Target: Fis family transcriptional regulator, from bacteria.

Target sequence: MGDILGYARVSTGDQDVAGQTMRLEEAGAIKVFTDVMSGKSMERPGLAELIAYARKGDTLAVVRLDRLGRSLAELLTTVETLRGQGIALLRALLQKS

Starting minibinder: SRRRRIYSNMKKVVEAFKRSGIEEPTAKFEEVLKRGLRSQEELFELVFIIAFAFNHSKNISKENRQELRSLYLKLAEFAE

Structure prediction before any mutation:
Amino acid sequence: MGDILGYARVSTGDQDVAGQTMRLEEAGAIKVFTDVMSGKSMERPGLAELIAYARKGDTLAVVRLDRLGRSLAELLTTVETLRGQGIALLRALLQKS
Amino acid sequence: SRRRRIYSNMKKVVEAFKRSGIEEPTAKFEEVLKRGLRSQEELFELVFIIAFAFNHSKNISKENRQELRSLYLKLAEFAE
């Protein structure tokens, strides 16, 4: 039985931080890792920290799927990394469809 | 044509999903193929569903995974 670990990537907007964290905690996340969107930066140290903390069988939860990457190609790379380490991906409720 | 290429690749995704026993995403793709793609946002969502299926499916062969990855990237070019 693995843990749920939340990941939030926030902009400079304050509501975005609180909203994502609340939804991740409501989804059962025991710890939330955060990155800040910084215009040109492609680095995600919070996501890297989550992956280092996670164990096989854990679940990464996100509120919005586009928070895992700036492009569909980058997102695919992230998903492949998670799968290779046995980390499941969970979409939090209330995402757009 | 762009639209023809999109649908051709979506049909290949459906075939790869079926070979891998991926049912729920397959039904979604078949629905769109039947009624037609309605927006760029819908295409974006469909492409993302392929990546989600990668993470959740235990029975994807290496060959099917490689094909789905290639199809993902092709469709992503149209979605962006």
């Amino acid at each position: 039985m693995g843990d749920i670990l939340g990941y939030a990537r926030v902009s400079t907007g304050d509501q975005d931080v609180a909203g994502q964290t609340m939804r991740l905690e409501e989804a059962g996340a025991i710890k939330v890792f955060t990155d800040v969107m910084s215009g040109k930066s492609m680095e995600r140290p919070g996501l890297a920290e989550l992956i280092a903390y996670a164990r096989k069988g854990d679940t990464l939860a996100v509120v919005r799927l586009d928070r895992l990457g700036r492009s569909l190609a980058e997102l695919l790379t992230t998903v492949e990394t998670l799968r290779g380490q046995g980390i499941a991906l969970l979409r939090a409720l209330l995402q757009k469809s | 044509s762009r639209r023809r290429r999109i649908y051709s690749n979506m049909k290949k995704v459906v075939e790869a999903f079926k070979r891998s026993g991926i049912e729920e995403p397959t039904a979604k793709f078949e629905e769109v193929l039947k009624r037609g793609l309605r927006s760029q946002e819908e295409l974006f969502e469909l492409v993302f569903i392929i990546a989600f299926a990668f993470n959740h499916s235990k029975n994807i062969s290496k060959e099917n995974r490689q094909e789905l990855r290639s199809l993902y990237l092709k469709l992503a070019e149209f979605a962006e």

All structures and effects on binding described here were computed predictions, not measurements.

## Mutant 1: F44K

Given F44K, the binder was predicted to bind better than the starting design, the first baseline. In binder helix 3, lysine lay against target L72 as the phenylalanine had, and binder F48 gained a contact with that leucine too. Lysine's carbon chain can cover a hydrophobic group while its charged tip stays in water, which may have suited this spot better than a ring. K44 was carried forward.

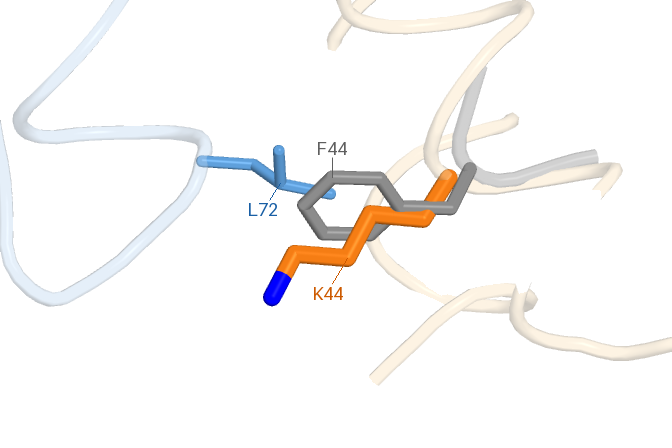
F44K beside target L72, with the old side chain in gray, the new one in orange and the target in blue. The close-ups each come from a single predicted structure, whose polar contacts are dashed; only those that persist from model to model count as bonds in the text.

## Mutant 2: K44A

When it came to K44A, predicted binding got much worse. Binder K44 had rested on target L72, whereas the alanine mutant could not be placed reliably on the target. A methyl group was probably too short to cover the leucine, though there was no dependable structure to confirm it. Lysine stayed.

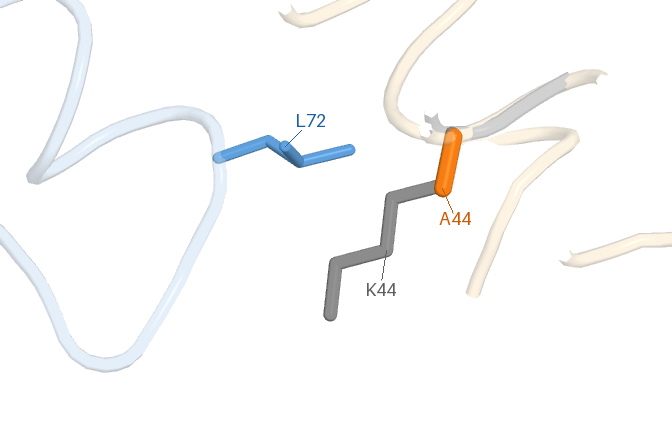
K44A laid onto the baseline's pose, with target L72.

## Mutant 3: A76K

The computed effect of A76K on binding, judged against the baseline, was a large reduction. The small alanine in binder helix 4 had sat against target L72, and with lysine there no convincing arrangement of the complex emerged. Such a close approach likely left little room for a long, charged side chain. A76 was retained.

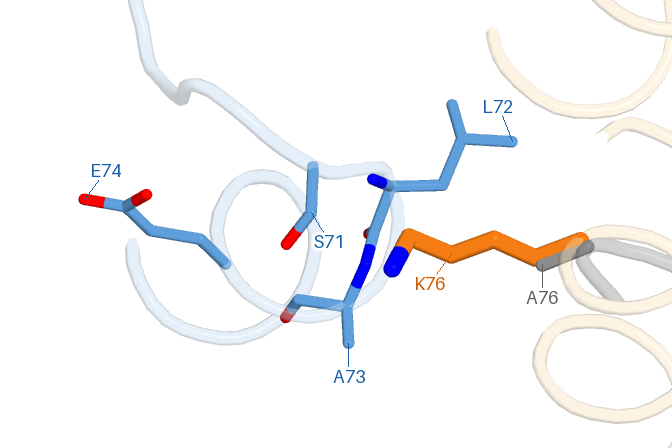
A76K laid onto the baseline's pose, near target S71, L72, A73 and E74.

## Mutant 4: Y72W

Mutant Y72W showed sharply diminished binding in the prediction. Binder Y72, in helix 4, had hydrogen-bonded to the backbone of target L72 while touching target L72 and L76. The mutant's position on the target was uncertain. Tryptophan is bulkier and lacks the hydroxyl, so either crowding or loss of the hydrogen bond could have been responsible. The swap was dropped.

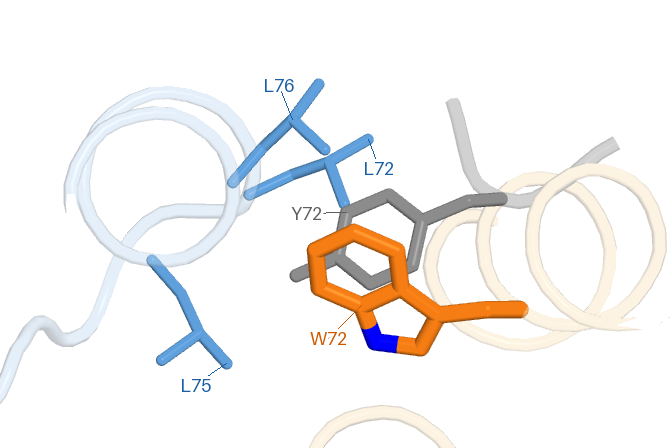
Y72W among target L72, L75 and L76.

## Mutant 5: R65Y

With R65Y, the binder was expected to bind the target better. The arginine in binder helix 4 had lain against target R83, bringing positive charges close together. Tyrosine kept that contact and added a hydrogen bond to target E80. Relief of the repulsion and the new bond may both have helped, and this swap did not separate them. Y65 joined K44 in the baseline.

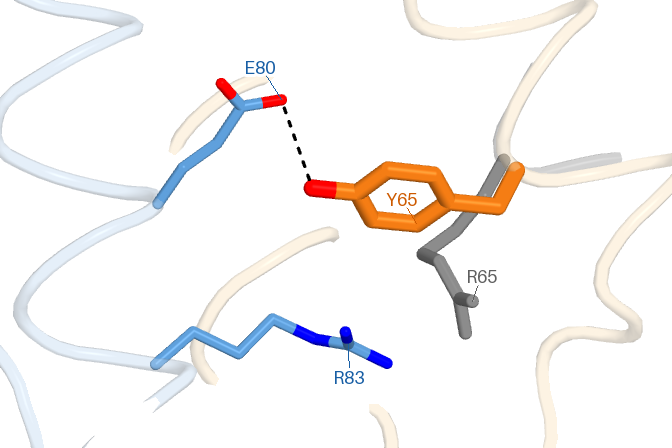
R65Y with target E80 and R83.

## Mutant 6: Y72A

For Y72A, modelled binding fell steeply. Alanine still touched target L76, but the tyrosine's contact with target L72 and its hydrogen bond to that residue's backbone were gone. Elsewhere, binder R69 came away from target L76, and binder E80 stopped resting against target L72. These wider losses suggested that the tyrosine also helped seat the residues around it. The baseline kept Y72.

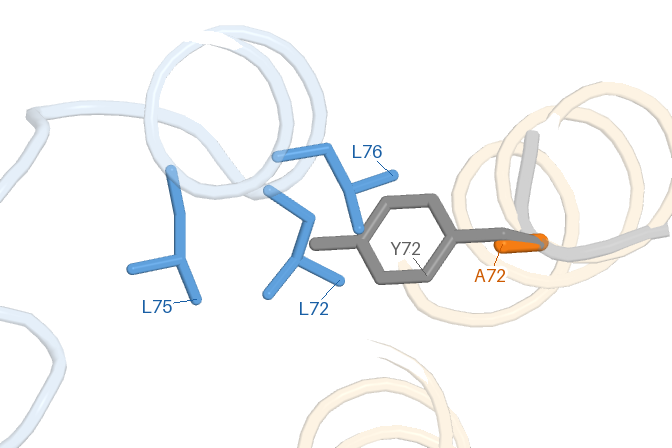
Y72A with target L72, L75 and L76.

## Mutant 7: F48E

Against the baseline, the predicted effect of F48E on binding was an improvement. The phenylalanine in binder helix 3 had touched target L65, L72 and L75. Glutamate kept only target L65, and the salt bridge from binder E45 to target R91 disappeared as well. These contacts did not explain the gain, since trading a ring for a charge beside leucines would usually be a cost. E48 was carried forward with K44 and Y65.

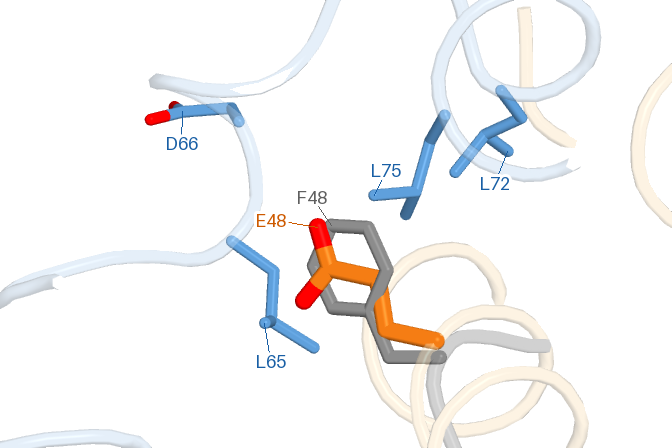
F48E near target L65, D66, L72 and L75.

## Mutant 8: R69V

Mutant R69V had greatly diminished predicted binding. From binder helix 4, arginine had stretched along target L76 and E80 and formed a salt bridge with that glutamate. The valine mutant gave no trustworthy docking. A short, branched, neutral side chain offers neither the reach nor the charge of arginine, which plausibly accounted for the drop. R69 remained.

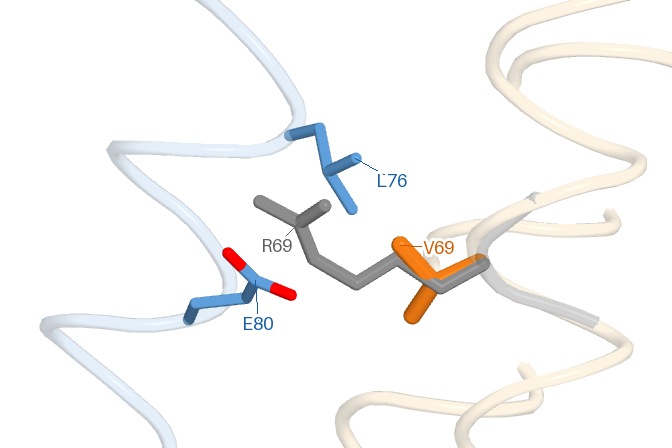
R69V laid onto the baseline's pose, with target L76 and E80.

## Mutant 9: K44R

Given K44R, the binder was predicted to bind about as well as before. Arginine leaned on target L72 just as lysine had. Together with the phenylalanine and alanine results, this suggested that binder position 44 favored a long, flexible chain with a charged end, and that the shape of the end mattered little. The baseline kept lysine.

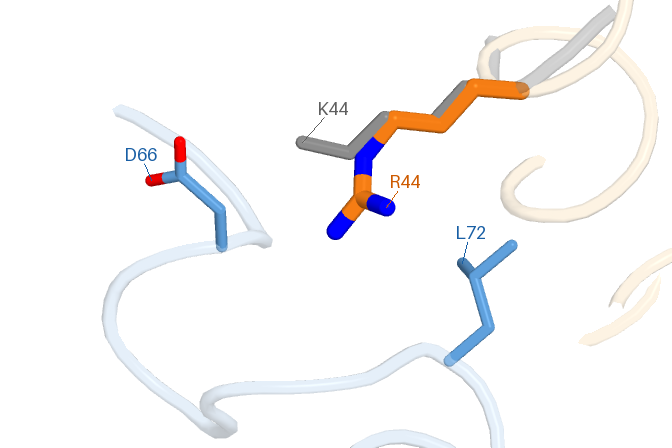
K44R beside target D66 and L72.

## Mutant 10: F52H

As for F52H, computed binding stayed roughly where it was. Histidine preserved the phenylalanine's contact from binder helix 3 to target L89 and added a hydrogen bond to that residue's backbone. The bond brought no evident benefit, perhaps because a polar group must give up bonds to water in order to make one at an interface. F52 stayed in place.

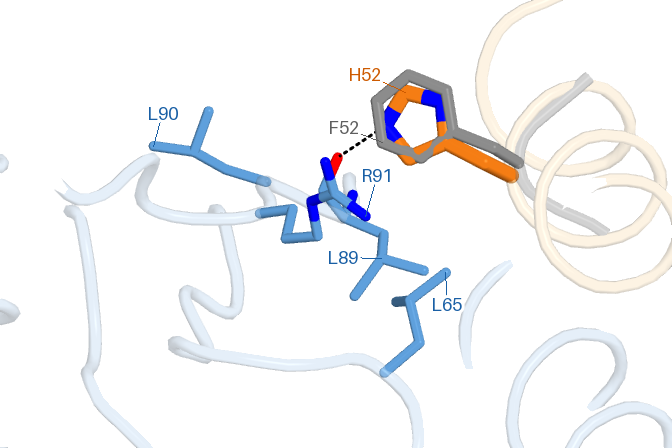
F52H with target L65, L89, L90 and R91.

## Mutant 11: Y65N

The effect of Y65N on modelled binding was a large reduction from the baseline. Binder Y65 had hydrogen-bonded to target E80 and lain against target R83, while asparagine made no lasting contact with the target. Avoiding a positive charge was apparently not enough here. The side chain probably also had to span the gap, as both arginine and tyrosine had done. Y65 was retained.

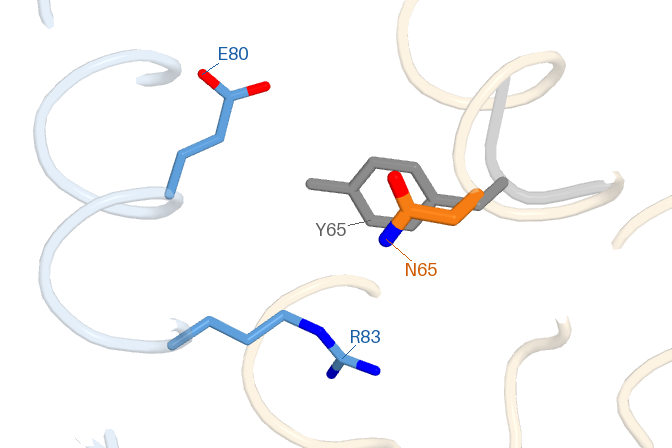
Y65N with target E80 and R83.

## Mutant 12: Y72W

Mutant Y72W, now made on a baseline that included Y65 and E48, had much weaker predicted binding. This time the tryptophan could be placed, against target L75, L76 and V79, and the backbone of binder S57 gained a hydrogen bond to target R83. However, the tyrosine's contact with target L72 and its bond to that backbone were lost. The new hydrophobic contacts seemed a poor substitute, and the swap was not kept.

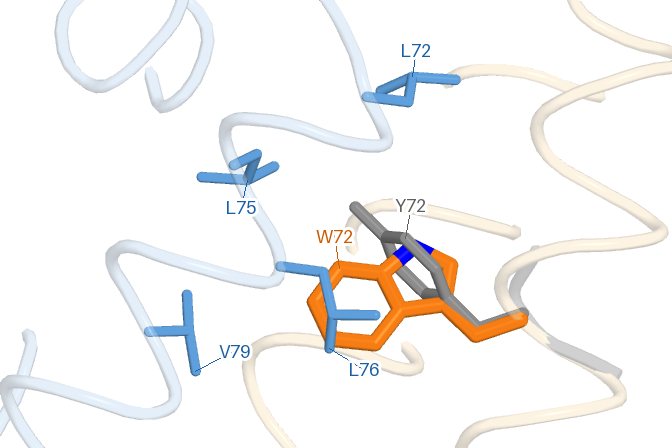
Y72W among target L72, L75, L76 and V79.

## Mutant 13: Y72I

With Y72I, the binder was expected to bind far worse. Isoleucine touched target L76 but neither met target L72 nor bonded to its backbone. Binder R69 lost its contact with target L76, while the backbone of binder S57 gained a bond to target R83. Hydrophobic character alone thus appeared insufficient. Phenylalanine was not tried, so the roles of the ring and the hydroxyl stayed unresolved. Y72 remained.

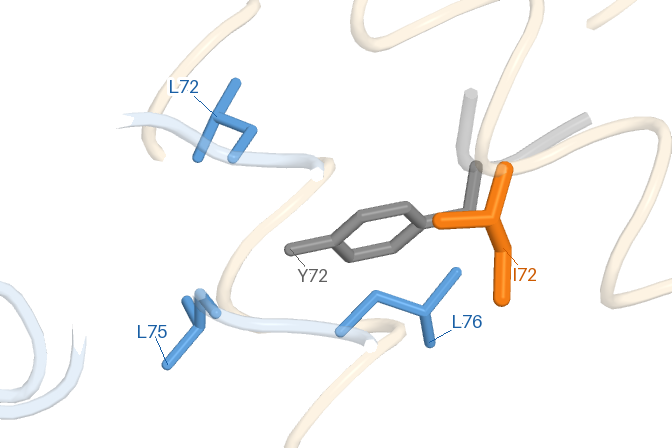
Y72I with target L72, L75 and L76.

## Mutant 14: E48D

When it came to E48D, predicted binding got much worse. Aspartate touched target L65, as glutamate had, but binder K44 lost its contact with target L72. The charge was unchanged, which pointed to length: a chain shorter by one methylene may have held its carboxylate too near the target's leucines and disturbed the local fit. The baseline kept E48.

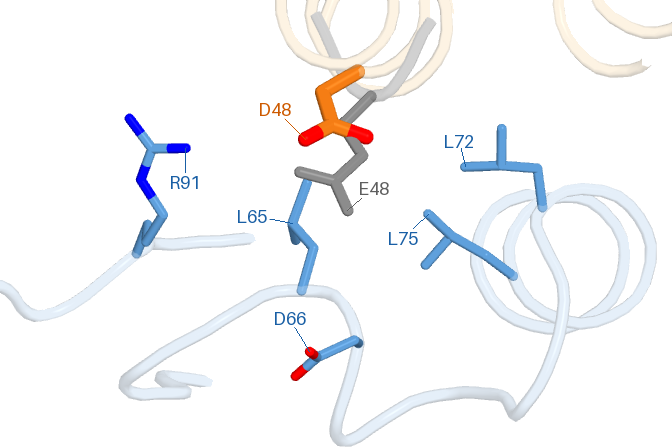
E48D near target L65, D66, L72, L75 and R91.

## Mutant 15: E48Q

Judged against the baseline, the computed effect of E48Q on binding was about neutral. Glutamine maintained the contact with target L65 and also reached target L75. It has glutamate's length without the charge, so a negative charge seemed unnecessary at binder position 48. A polar chain of this length fared better than either the short acid or the aromatic ring. Glutamate stayed.

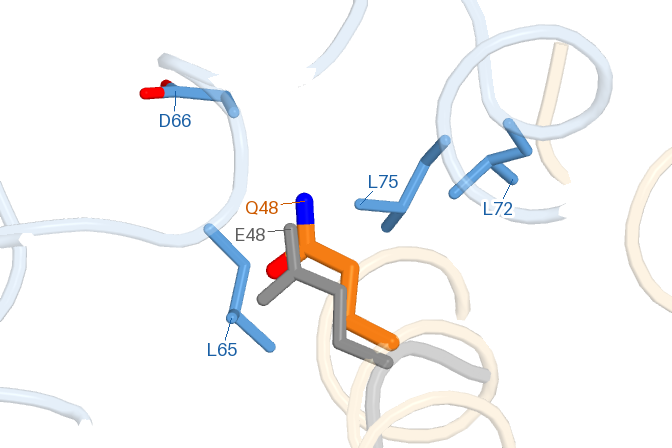
E48Q near target L65, D66, L72 and L75.

## Mutant 16: V47W

Mutant V47W showed severely diminished binding in the prediction. The valine in binder helix 3 had nestled against target L72, and the tryptophan mutant had no well-defined placement on the target. As with binder A76, the likely explanation was that a large side chain could not fit where a compact one met this leucine. V47 was retained.

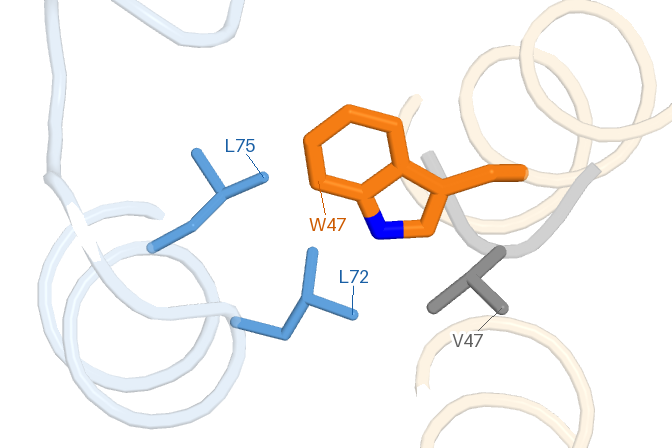
V47W beside target L72 and L75.

## Mutant 17: I49E

Given I49E, the binder was predicted to bind the target better. The isoleucine in binder helix 3 had made no consistent contact with the target. Glutamate formed a salt bridge with target R91, and binder F52 came to rest against the same arginine. Target R91 had lost its pairing with binder E45 when F48E was introduced, so supplying a new acidic partner plausibly explained the gain. E49 entered the baseline.

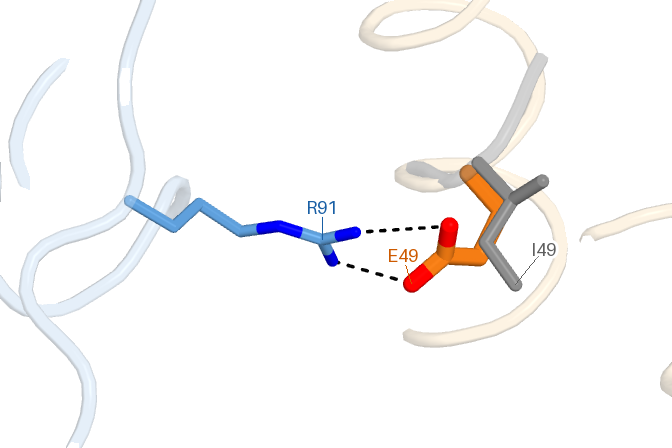
I49E with target R91.

## Mutant 18: F52M

For F52M, modelled binding stayed close to the baseline. Methionine touched target L65, L89 and R91, as phenylalanine had. Binder E48 and A51 lost contact with target L75, and binder H56 no longer lay against target L89, at no clear cost. Along with the histidine result, this suggested that binder position 52 accepted varied side chains of broadly similar size. F52 was kept.

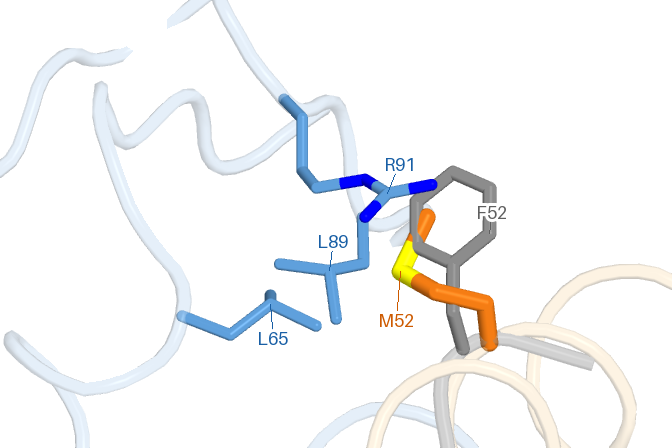
F52M among target L65, L89 and R91.

## Mutant 19: F54M

The predicted effect of F54M on binding was essentially neutral. In binder helix 3, methionine reproduced both the contact with target L76 and the backbone hydrogen bond to target R83. The backbone of binder S57 also gained a bond to that arginine. A main-chain bond needs no particular side chain, and methionine presumably covered the leucine about as well as the ring. The baseline kept F54.

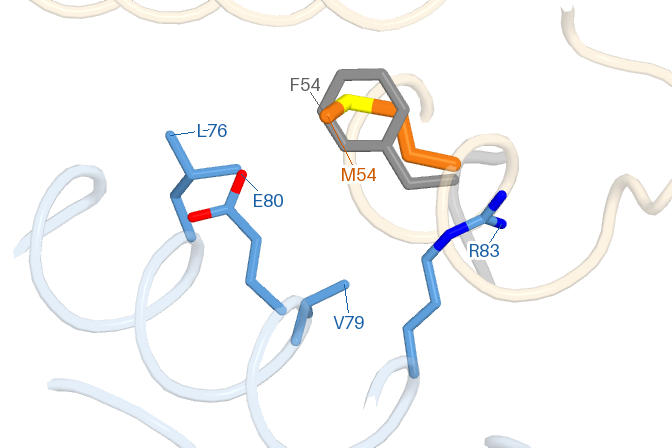
F54M near target L76, V79, E80 and R83.

## The best design

The best design in the series was mutant 17, which carried F44K+F48E+I49E+R65Y. It was predicted to bind far better than the starting design, and its interface was modelled with confidence.

Final sequence: SRRRRIYSNMKKVVEAFKRSGIEEPTAKFEEVLKRGLRSQEELKELVEEIAFAFNHSKNISKENYQELRSLYLKLAEFAE

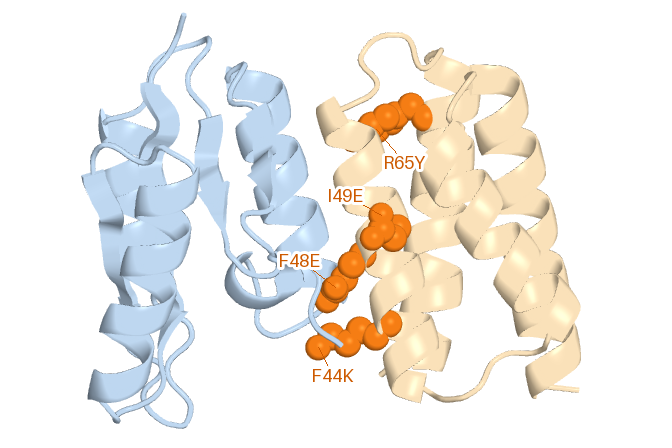
The whole final complex, with the target in pale blue, the binder in pale orange and the side chains that differ from the start as orange spheres.

## What the target wants from a binder

The predictions favored a close fit of binder helices 3 and 4 around target L72 and L76. Binder Y72 touched both leucines and hydrogen-bonded to the backbone of target L72, and every replacement tried did far worse. Also around target L72, the predictions preferred compact side chains at binder positions 47 and 76, valine and alanine respectively, and a long lysine or arginine at binder position 44. Beside target L65, binder position 48 did best with glutamate or glutamine.

At the target's charged residues, the favored side chains had both reach and compatible chemistry. Binder R69 paired with target E80, binder E49 paired with target R91, and binder Y65 bonded to target E80 while lying against target R83. Binder N55 and H56 bonded to the target backbone around L89, and binder E80 to that of target L72, but these were never varied, so their importance remained untested. There was room for change at binder position 52, which accepted histidine or methionine, and at 54, which accepted methionine.

On the binder, the predictions argued most strongly against tryptophan at 47, lysine at 76, replacing Y72, and shortening the side chain at 44, 48, 65 or 69. They also disfavored phenylalanine at 44 and 48, isoleucine in place of the acid at 49, and an arginine at 65 facing the positive charge of target R83.